Fitting a minibinder to a RelE/ParE family toxin

The surface this binder covers runs across a stretch of beta sheet and onto the helices beside it, mixing exposed hydrophobic side chains with polar and charged ones. It belongs to a RelE/ParE family toxin from a type II toxin-antitoxin system in Weeksellaceae.

The target sequence, possibly one domain of the protein, is: MRVVFTKIAEISYGEILQFLSEVWTQREMNVFIDDVESIVTQLMEGKYRMFQKSQAGTRSALIGKKHVRMFFRKENENQINVILFFDMRQNPEKIIDLL

The starting design is a helical minibinder of 69 residues: MTIEELDKKIDKLVEKYDNEKLKEVRRFFKKAKSKGIPVKKIAFFLLLLMDFLGEPDAENDLYKFVKSN

Backbone model:
Amino acid sequence: MRVVFTKIAEISYGEILQFLSEVWTQREMNVFIDDVESIVTQLMEGKYRMFQKSQAGTRSALIGKKHVRMFFRKENENQINVILFFDMRQNPEKIIDLL
Amino acid sequence: MTIEELDKKIDKLVEKYDNEKLKEVRRFFKKAKSKGIPVKKIAFFLLLLMDFLGEPDAENDLYKFVKSN
């Protein structure tokens, strides 16, 4: 299974990492990065259906001490796209700048 | 579906479910509309945002509307 980050996913991930670097220790940052890599590894192994499903046809996982939701969608039998990282404490209007 | 039809539907959802988090979703919608973002893209992100609001009846209501249009 191939896992691909969309442009929106790359930008939102980078923005969250930058924000977290201002308020978290390096250890907490490493745990967050490891959480993302663990989910990507599970998706590469085809472990997709255990993740929370949405009506938008996406699945998601809570990470970052339950503050950040990582969204992804299976595009075909061989590819999953990571679509967005969203800090649930932030105003959802910020997503509009990435659209 | 037109952007105007979706606008009306969002207003109805806010009124029907009386939920402060849906007011956040309406603000997202109105800003996206003002920026000229295509209605299908707006609808996708609306459904995505509603997934984690904890209002499954409102999410299902919007999904049925989007699917039938």

Every structure and outcome here reflects a computed view of the interface, and none comes from an experiment. Each trial applies several swaps at once to the running best, so an outcome belongs to the whole set.

What happens when the starting binder takes R26K and D51E? The pair is strongly favored by the calculation and becomes the running best. The starting design has no reliable placement on the target, but this one settles into position. E51, on the binder's third helix, hydrogen bonds to target Q52 and rests against S54 and F71, while K26, on the second helix, makes no lasting contact. Glutamate reaches one carbon farther than aspartate, which may matter, although an indirect effect of K26 cannot be excluded.

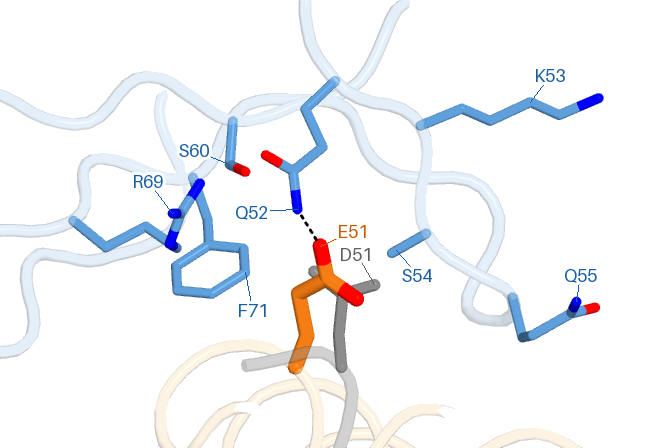
D51E near target Q52, S54 and F71, with the old side chain in gray, the new one in orange and target residues in blue. Only one of the repeated predictions is pictured each time, with dashes for its possible hydrogen bonds; the text goes by what most predictions agree on, which may be fewer bonds.

How do K31L, K41V and F44G fare? They are predicted to be very damaging. In the running best, K31 lies against target I96, K41 against L99, and F44 against A56, T58 and I83. The variant cannot be placed with confidence, leaving no new contacts to compare. Glycine may loosen the third helix as well as removing a side chain, but that is only a guess.

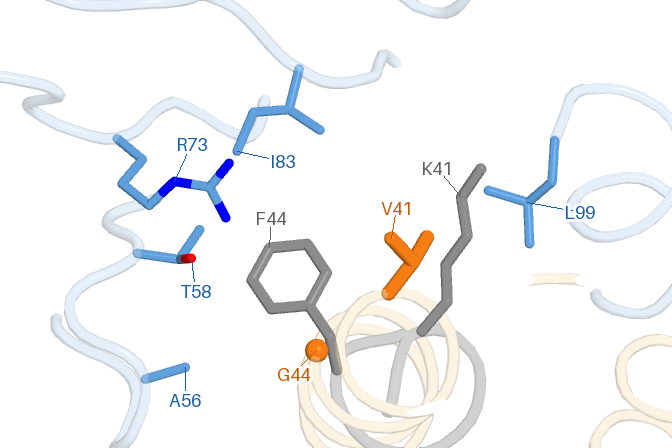
F44G and K41V with target A56, T58, I83 and L99.

What about L22M, R27K and F45Y? This design is expected to be a much weaker binder. Binder L22 has no regular partner, but R27 forms a salt bridge with target E93, and F45 sits among I8, L84, I95 and L99. After the swaps, no clear binding mode remains. A shorter reach to E93 or a hydroxyl in greasy surroundings could each contribute.

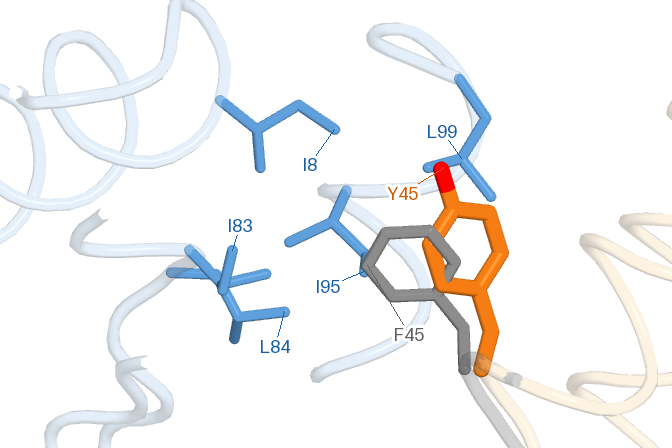
F45Y laid onto the earlier design's pose, with target I8, L84, I95 and L99.

Where do F44N, F52Y and N60R lead? The calculation strongly disfavors them. All three disturb existing contacts: F44 with target A56, T58 and I83, F52 with R69, F71, F86, D87 and M88, and N60 through a hydrogen bond to Q55. The binder's position again becomes uncertain, perhaps because two hydrophobic contact residues turn more polar at once.

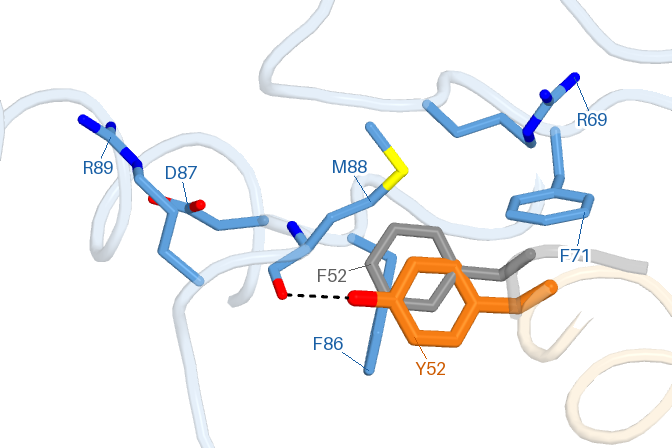
F52Y with target R69, F71, F86 and M88.

What comes of E24M, K30D and F52I? They are predicted to boost binding and are carried forward. I52 keeps target F71 and F86, gives up R69, D87 and M88, and reaches P92. M24 retains the glutamate's contact with target P92 and adds E93, while position 30 stays out of the interface. Nearby, binder F28 trades P92 and E93 for L99. A compact branched side chain may suit the hydrophobic patch at position 52, and removing an acid near target E93 may ease repulsion.

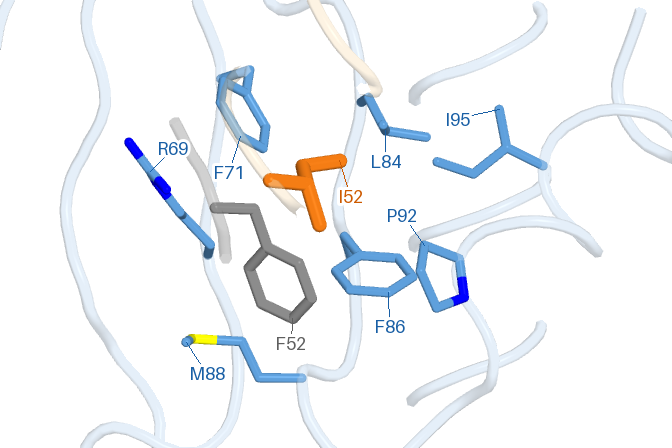
F52I with target F71, F86 and P92.

How does the binder respond to F28W, K35G and I37L? Its predicted binding is sharply diminished. Before the swaps, F28 nestles against target I95, I96 and L99, with K35 on I96 and I37 on L99. Afterward there is no dependable placement. Tryptophan may be too bulky here, or the other swaps may reshape the second helix and the loop after it.

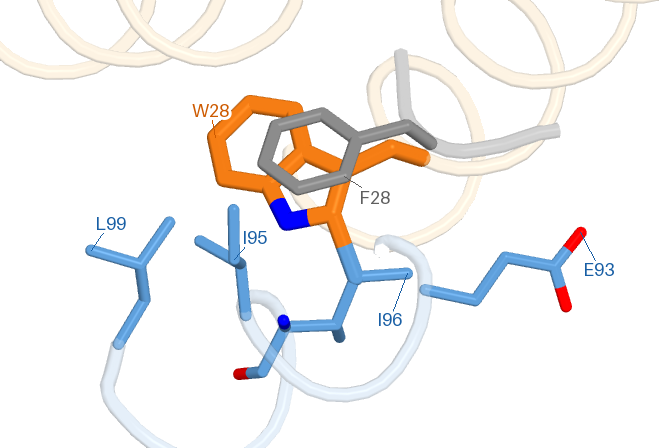
F28W with target I95, I96 and L99.

What do E51Q and Y63A do? The pair is heavily disfavored by the calculation. Q51 still touches target S54 but lacks the salt bridge that E51 makes with R69 in the running best. A63 touches target Q55 as the tyrosine does, though with far less surface to offer. Either the lost charge or the lost bulk could be responsible.

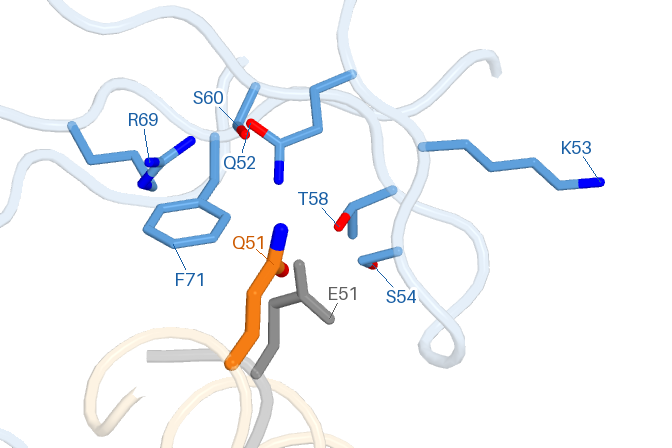
E51Q with target S54, R69 and F71.

And K41E, F44A and L48V? These are predicted to be advantageous, giving a new running best. Where K41 only grazes target I8 and L99, E41 lies against T6 and hydrogen bonds to the backbone of K7. A44 gives up the ring's contacts with target A56 and T58 and just brushes R73 and I83. V48, although smaller than leucine, adds target I83 and L84 to F71, and binder K40 gains a salt bridge with target E75. One reading is that the shorter side chain at 48 lets the third helix sit more snugly on the sheet.

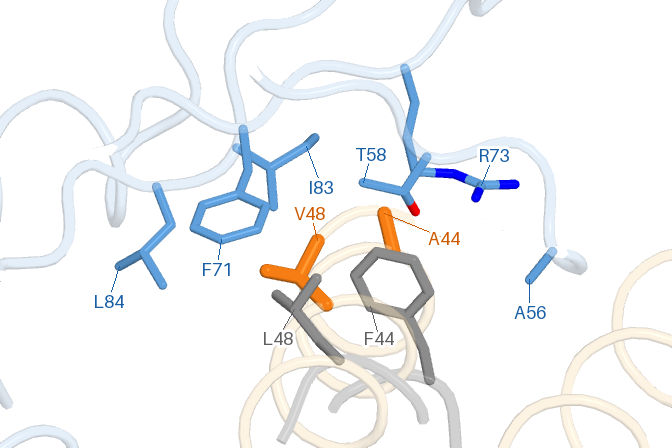
L48V and F44A with target F71, R73, I83 and L84.

What follows from L47D, E59I and N60H? A much weaker binder is expected. D47 turns a faint contact with target A56 and R73 into packing and a salt bridge. However, I59 loses the glutamate's hydrogen bond to target S54 and its contact with A56, and H60 loses a light touch on Q55. The salt bridge from binder K40 to E75 and the backbone hydrogen bond from binder P56 to Q55 also vanish. The new charge pair apparently cannot repay those losses.

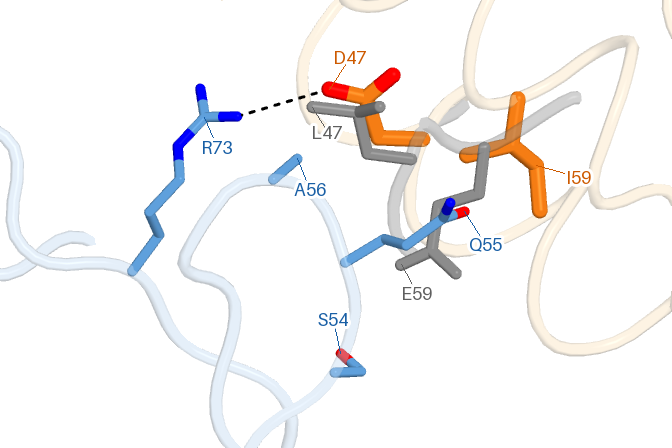
E59I and L47D with target S54, A56 and R73.

What if the binder takes the larger side chains of A32W, A44F and Y63W? They are predicted to be tolerated, with about the same result, and the running best stays. W32 reaches target I8, I11 and L99, where alanine only skims L99. F44 leans on target R73, and W63 adds R73 to its contact with A56. Meanwhile, hydrogen bonds from binder K35 to the L99 backbone and from binder E59 to S54 disappear, so gains and losses may cancel.

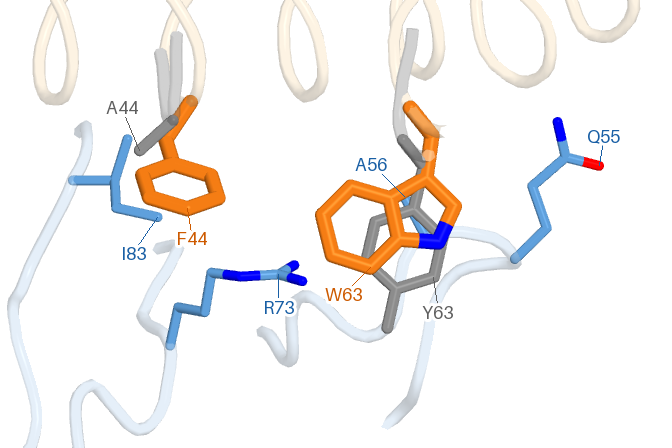
Y63W and A44F with target A56, R73 and I83.

How do F45G and N60L turn out? The calculation favors them, and both are kept. F45 contacts target I8, I83, L84 and I95, whereas G45 hardly reaches I8 and I83. Position 60 makes only a glancing contact with target Q55 either way, and binder A44 now rests properly on I83. The contacts do not readily explain the gain, though removing the ring might relieve crowding.

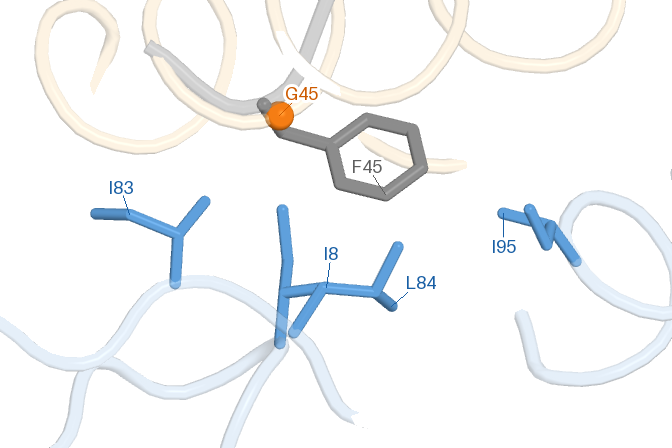
F45G with target I8, I83, L84 and I95.

What is the effect of two tyrosines, G45Y and I52Y? They are predicted to diminish binding greatly. Y45 reaches target I8 and L84. Y52 keeps target F86 and P92 and hydrogen bonds to the backbones of M88 and Q90, but leaves F71 and I95. Binder M24 and R27 also lose target I96, and V48 loses L84. The rings seem to make their new contacts at the expense of the wider fit.

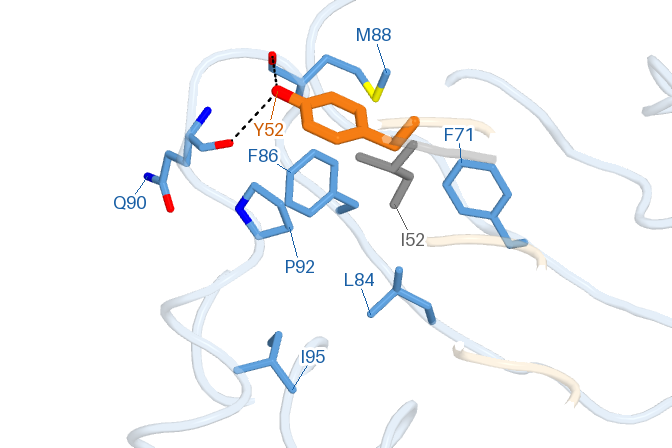
I52Y with target F71, F86, M88, Q90 and I95.

How about A32V, I52M and Y63V? This set is expected to give a weaker binder. V32 firms up the contact with target L99 and V63 retains A56, but M52 lets go of I95. Binder E51 gains a salt bridge with target R69, while R27 loses its own with E93, M24 loses P92 and F28 loses I8. The cost may lie in a looser hold by the second helix.

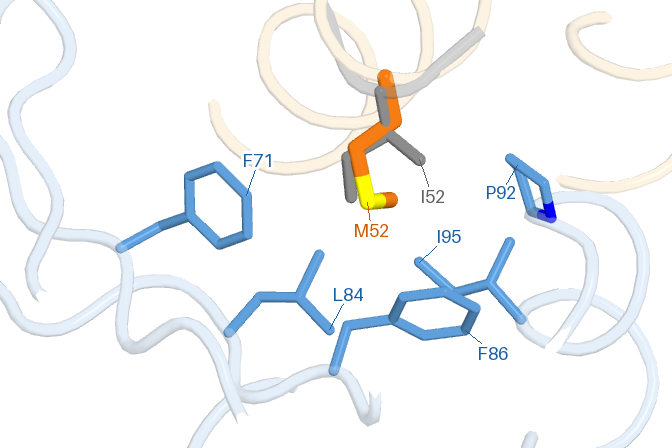
I52M with target F71, F86, P92 and I95.

What results from I37V, V48F and E59Y? The set is strongly disfavored by the calculation. In the running best, the loop residue I37 touches target I8, V48 fits against F71, I83 and L84, and E59, on the fourth helix, hydrogen bonds to S54 and Q55. The variant finds no convincing position. A ring at 48 may overfill the space above the sheet, and tyrosine may be unable to reproduce the glutamate's hydrogen bonds.

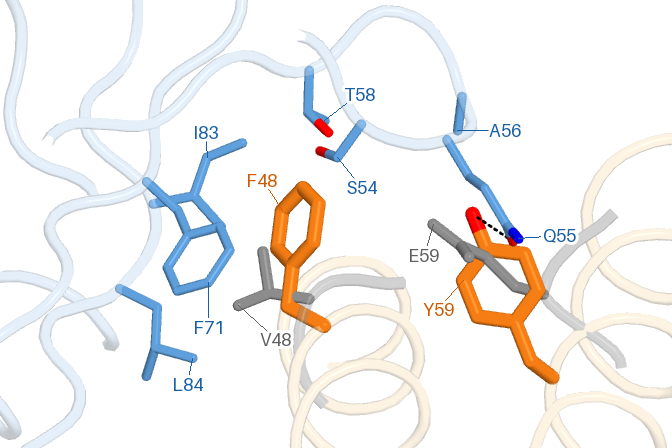
V48F and E59Y with target S54, Q55, F71, I83 and L84.

What do K35I, V48I and I52Y bring? They are predicted to be severely damaging. I35 stays on target L99 and I48 adds T58, while Y52 exchanges F71 for M88. Binder M24 comes off target P92, E51 comes off S54, and R27 loses its salt bridge to E93. Extra bulk over the sheet may be displacing the surrounding contacts.

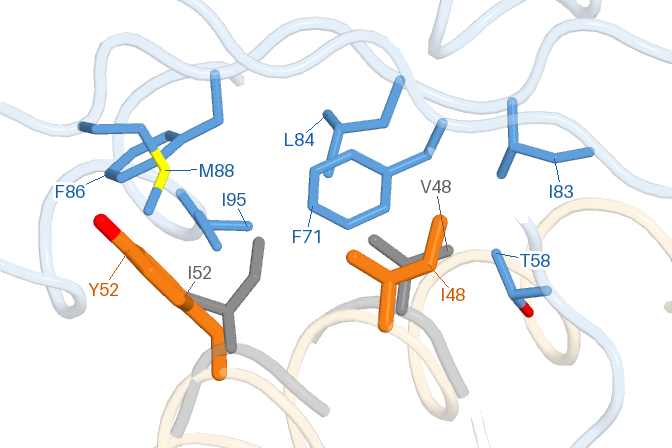
I52Y and V48I with target T58, F71, F86 and M88.

How do R27K, A44V and L53Y compare? The design is expected to be a far weaker binder. K27 keeps target I96 but drops the salt bridge to E93. V44 adds target R73 to I83, and Y53 gains a hydrogen bond to the backbone of P92, a residue the leucine already touches. Binder M24 and I52 both lose P92, so the tyrosine may be nudging them aside, and the missing salt bridge could add to the cost.

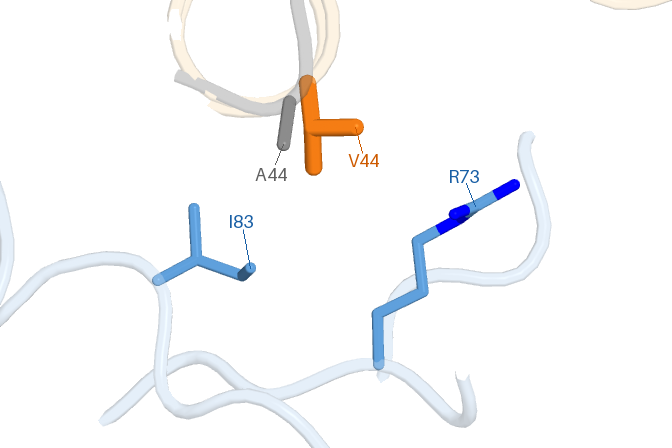
A44V with target R73 and I83.

What happens with K23E, E51D and I52F? They are predicted to diminish binding steeply. Position 23 has no consistent partner before or after, and D51 touches target S54 just as the glutamate does. F52 holds target F86 and P92 and picks up M88, but gives up F71 and I95. That resembles the behavior of tyrosine here and suggests that a ring fits this patch less well than isoleucine, though the shorter acid at 51 may also count.

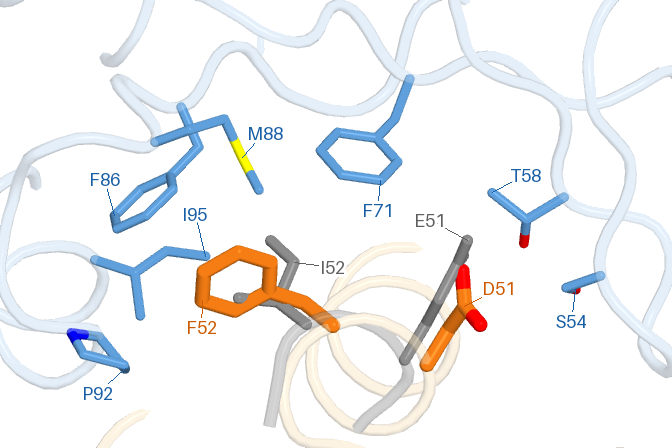
I52F and E51D with target S54, F71, F86, M88 and I95.

Where do E41K and V48L take the binder? The calculation disfavors them by a wide margin. K41 loses target T6 and the hydrogen bond to the K7 backbone, and merely grazes L99. L48 keeps target I83 and L84 but not F71. The whole binder shifts, with M24 and R27 leaving target I96 and F28 moving from I8 to E93. These swaps undo two of three adopted together earlier, which suggests that E41, V48 or both help set the binder's position.

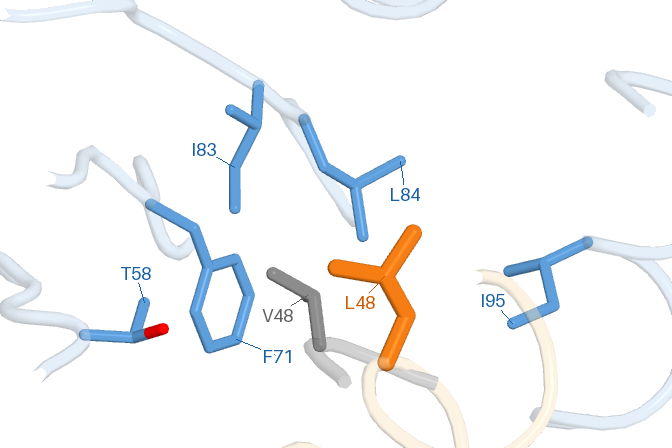
V48L with target F71, I83 and L84.

The best design overall is the one reached with F45G and N60L, which also carries E24M, R26K, K30D, K41E, F44A, L48V, D51E and F52I. It is expected to be a much stronger binder than the start, and its interface is predicted with confidence.

Its sequence is: MTIEELDKKIDKLVEKYDNEKLKMVKRFFDKAKSKGIPVKEIAAGLLVLMEILGEPDAELDLYKFVKSN

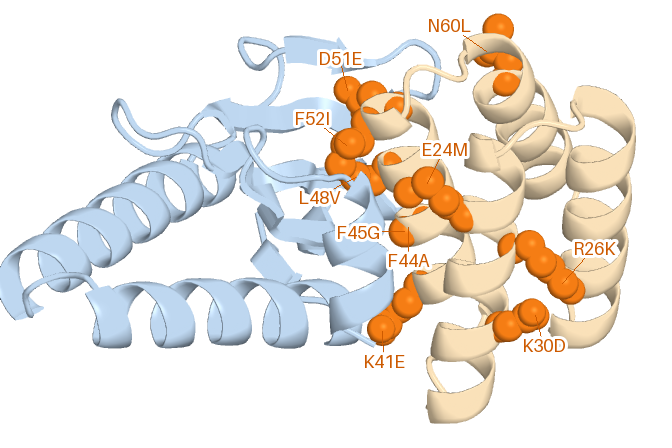
The whole final complex, with the target in pale blue, the binder in pale orange and the side chains that differ from the start as orange spheres.

What does this target want from a binder? At the center, the predictions favor compact, branched hydrophobic side chains: binder V48 on target F71, I83 and L84, and binder I52 on F71, F86, P92 and I95. Beside them the best design has alanine at 44 and glycine at 45, although phenylalanine at 44 is tolerated in one combination. From the second helix, hydrophobic M24 and F28 cover the target from P92 to L99, and arginine at 27 pairs with target E93.

Around the rim, the favored design uses charged side chains, with binder K40 at target E75, E41 at T6 and the K7 backbone, E51 at S54, and E59 at S54 and Q55. No swap is tested alone, but the predictions consistently go against sets that enlarge V48 or I52, put tyrosine at 45, turn R27 into lysine, or replace one of those three glutamates. They also give little reason to chase a new hydrogen bond or salt bridge when it comes at the expense of the surrounding fit.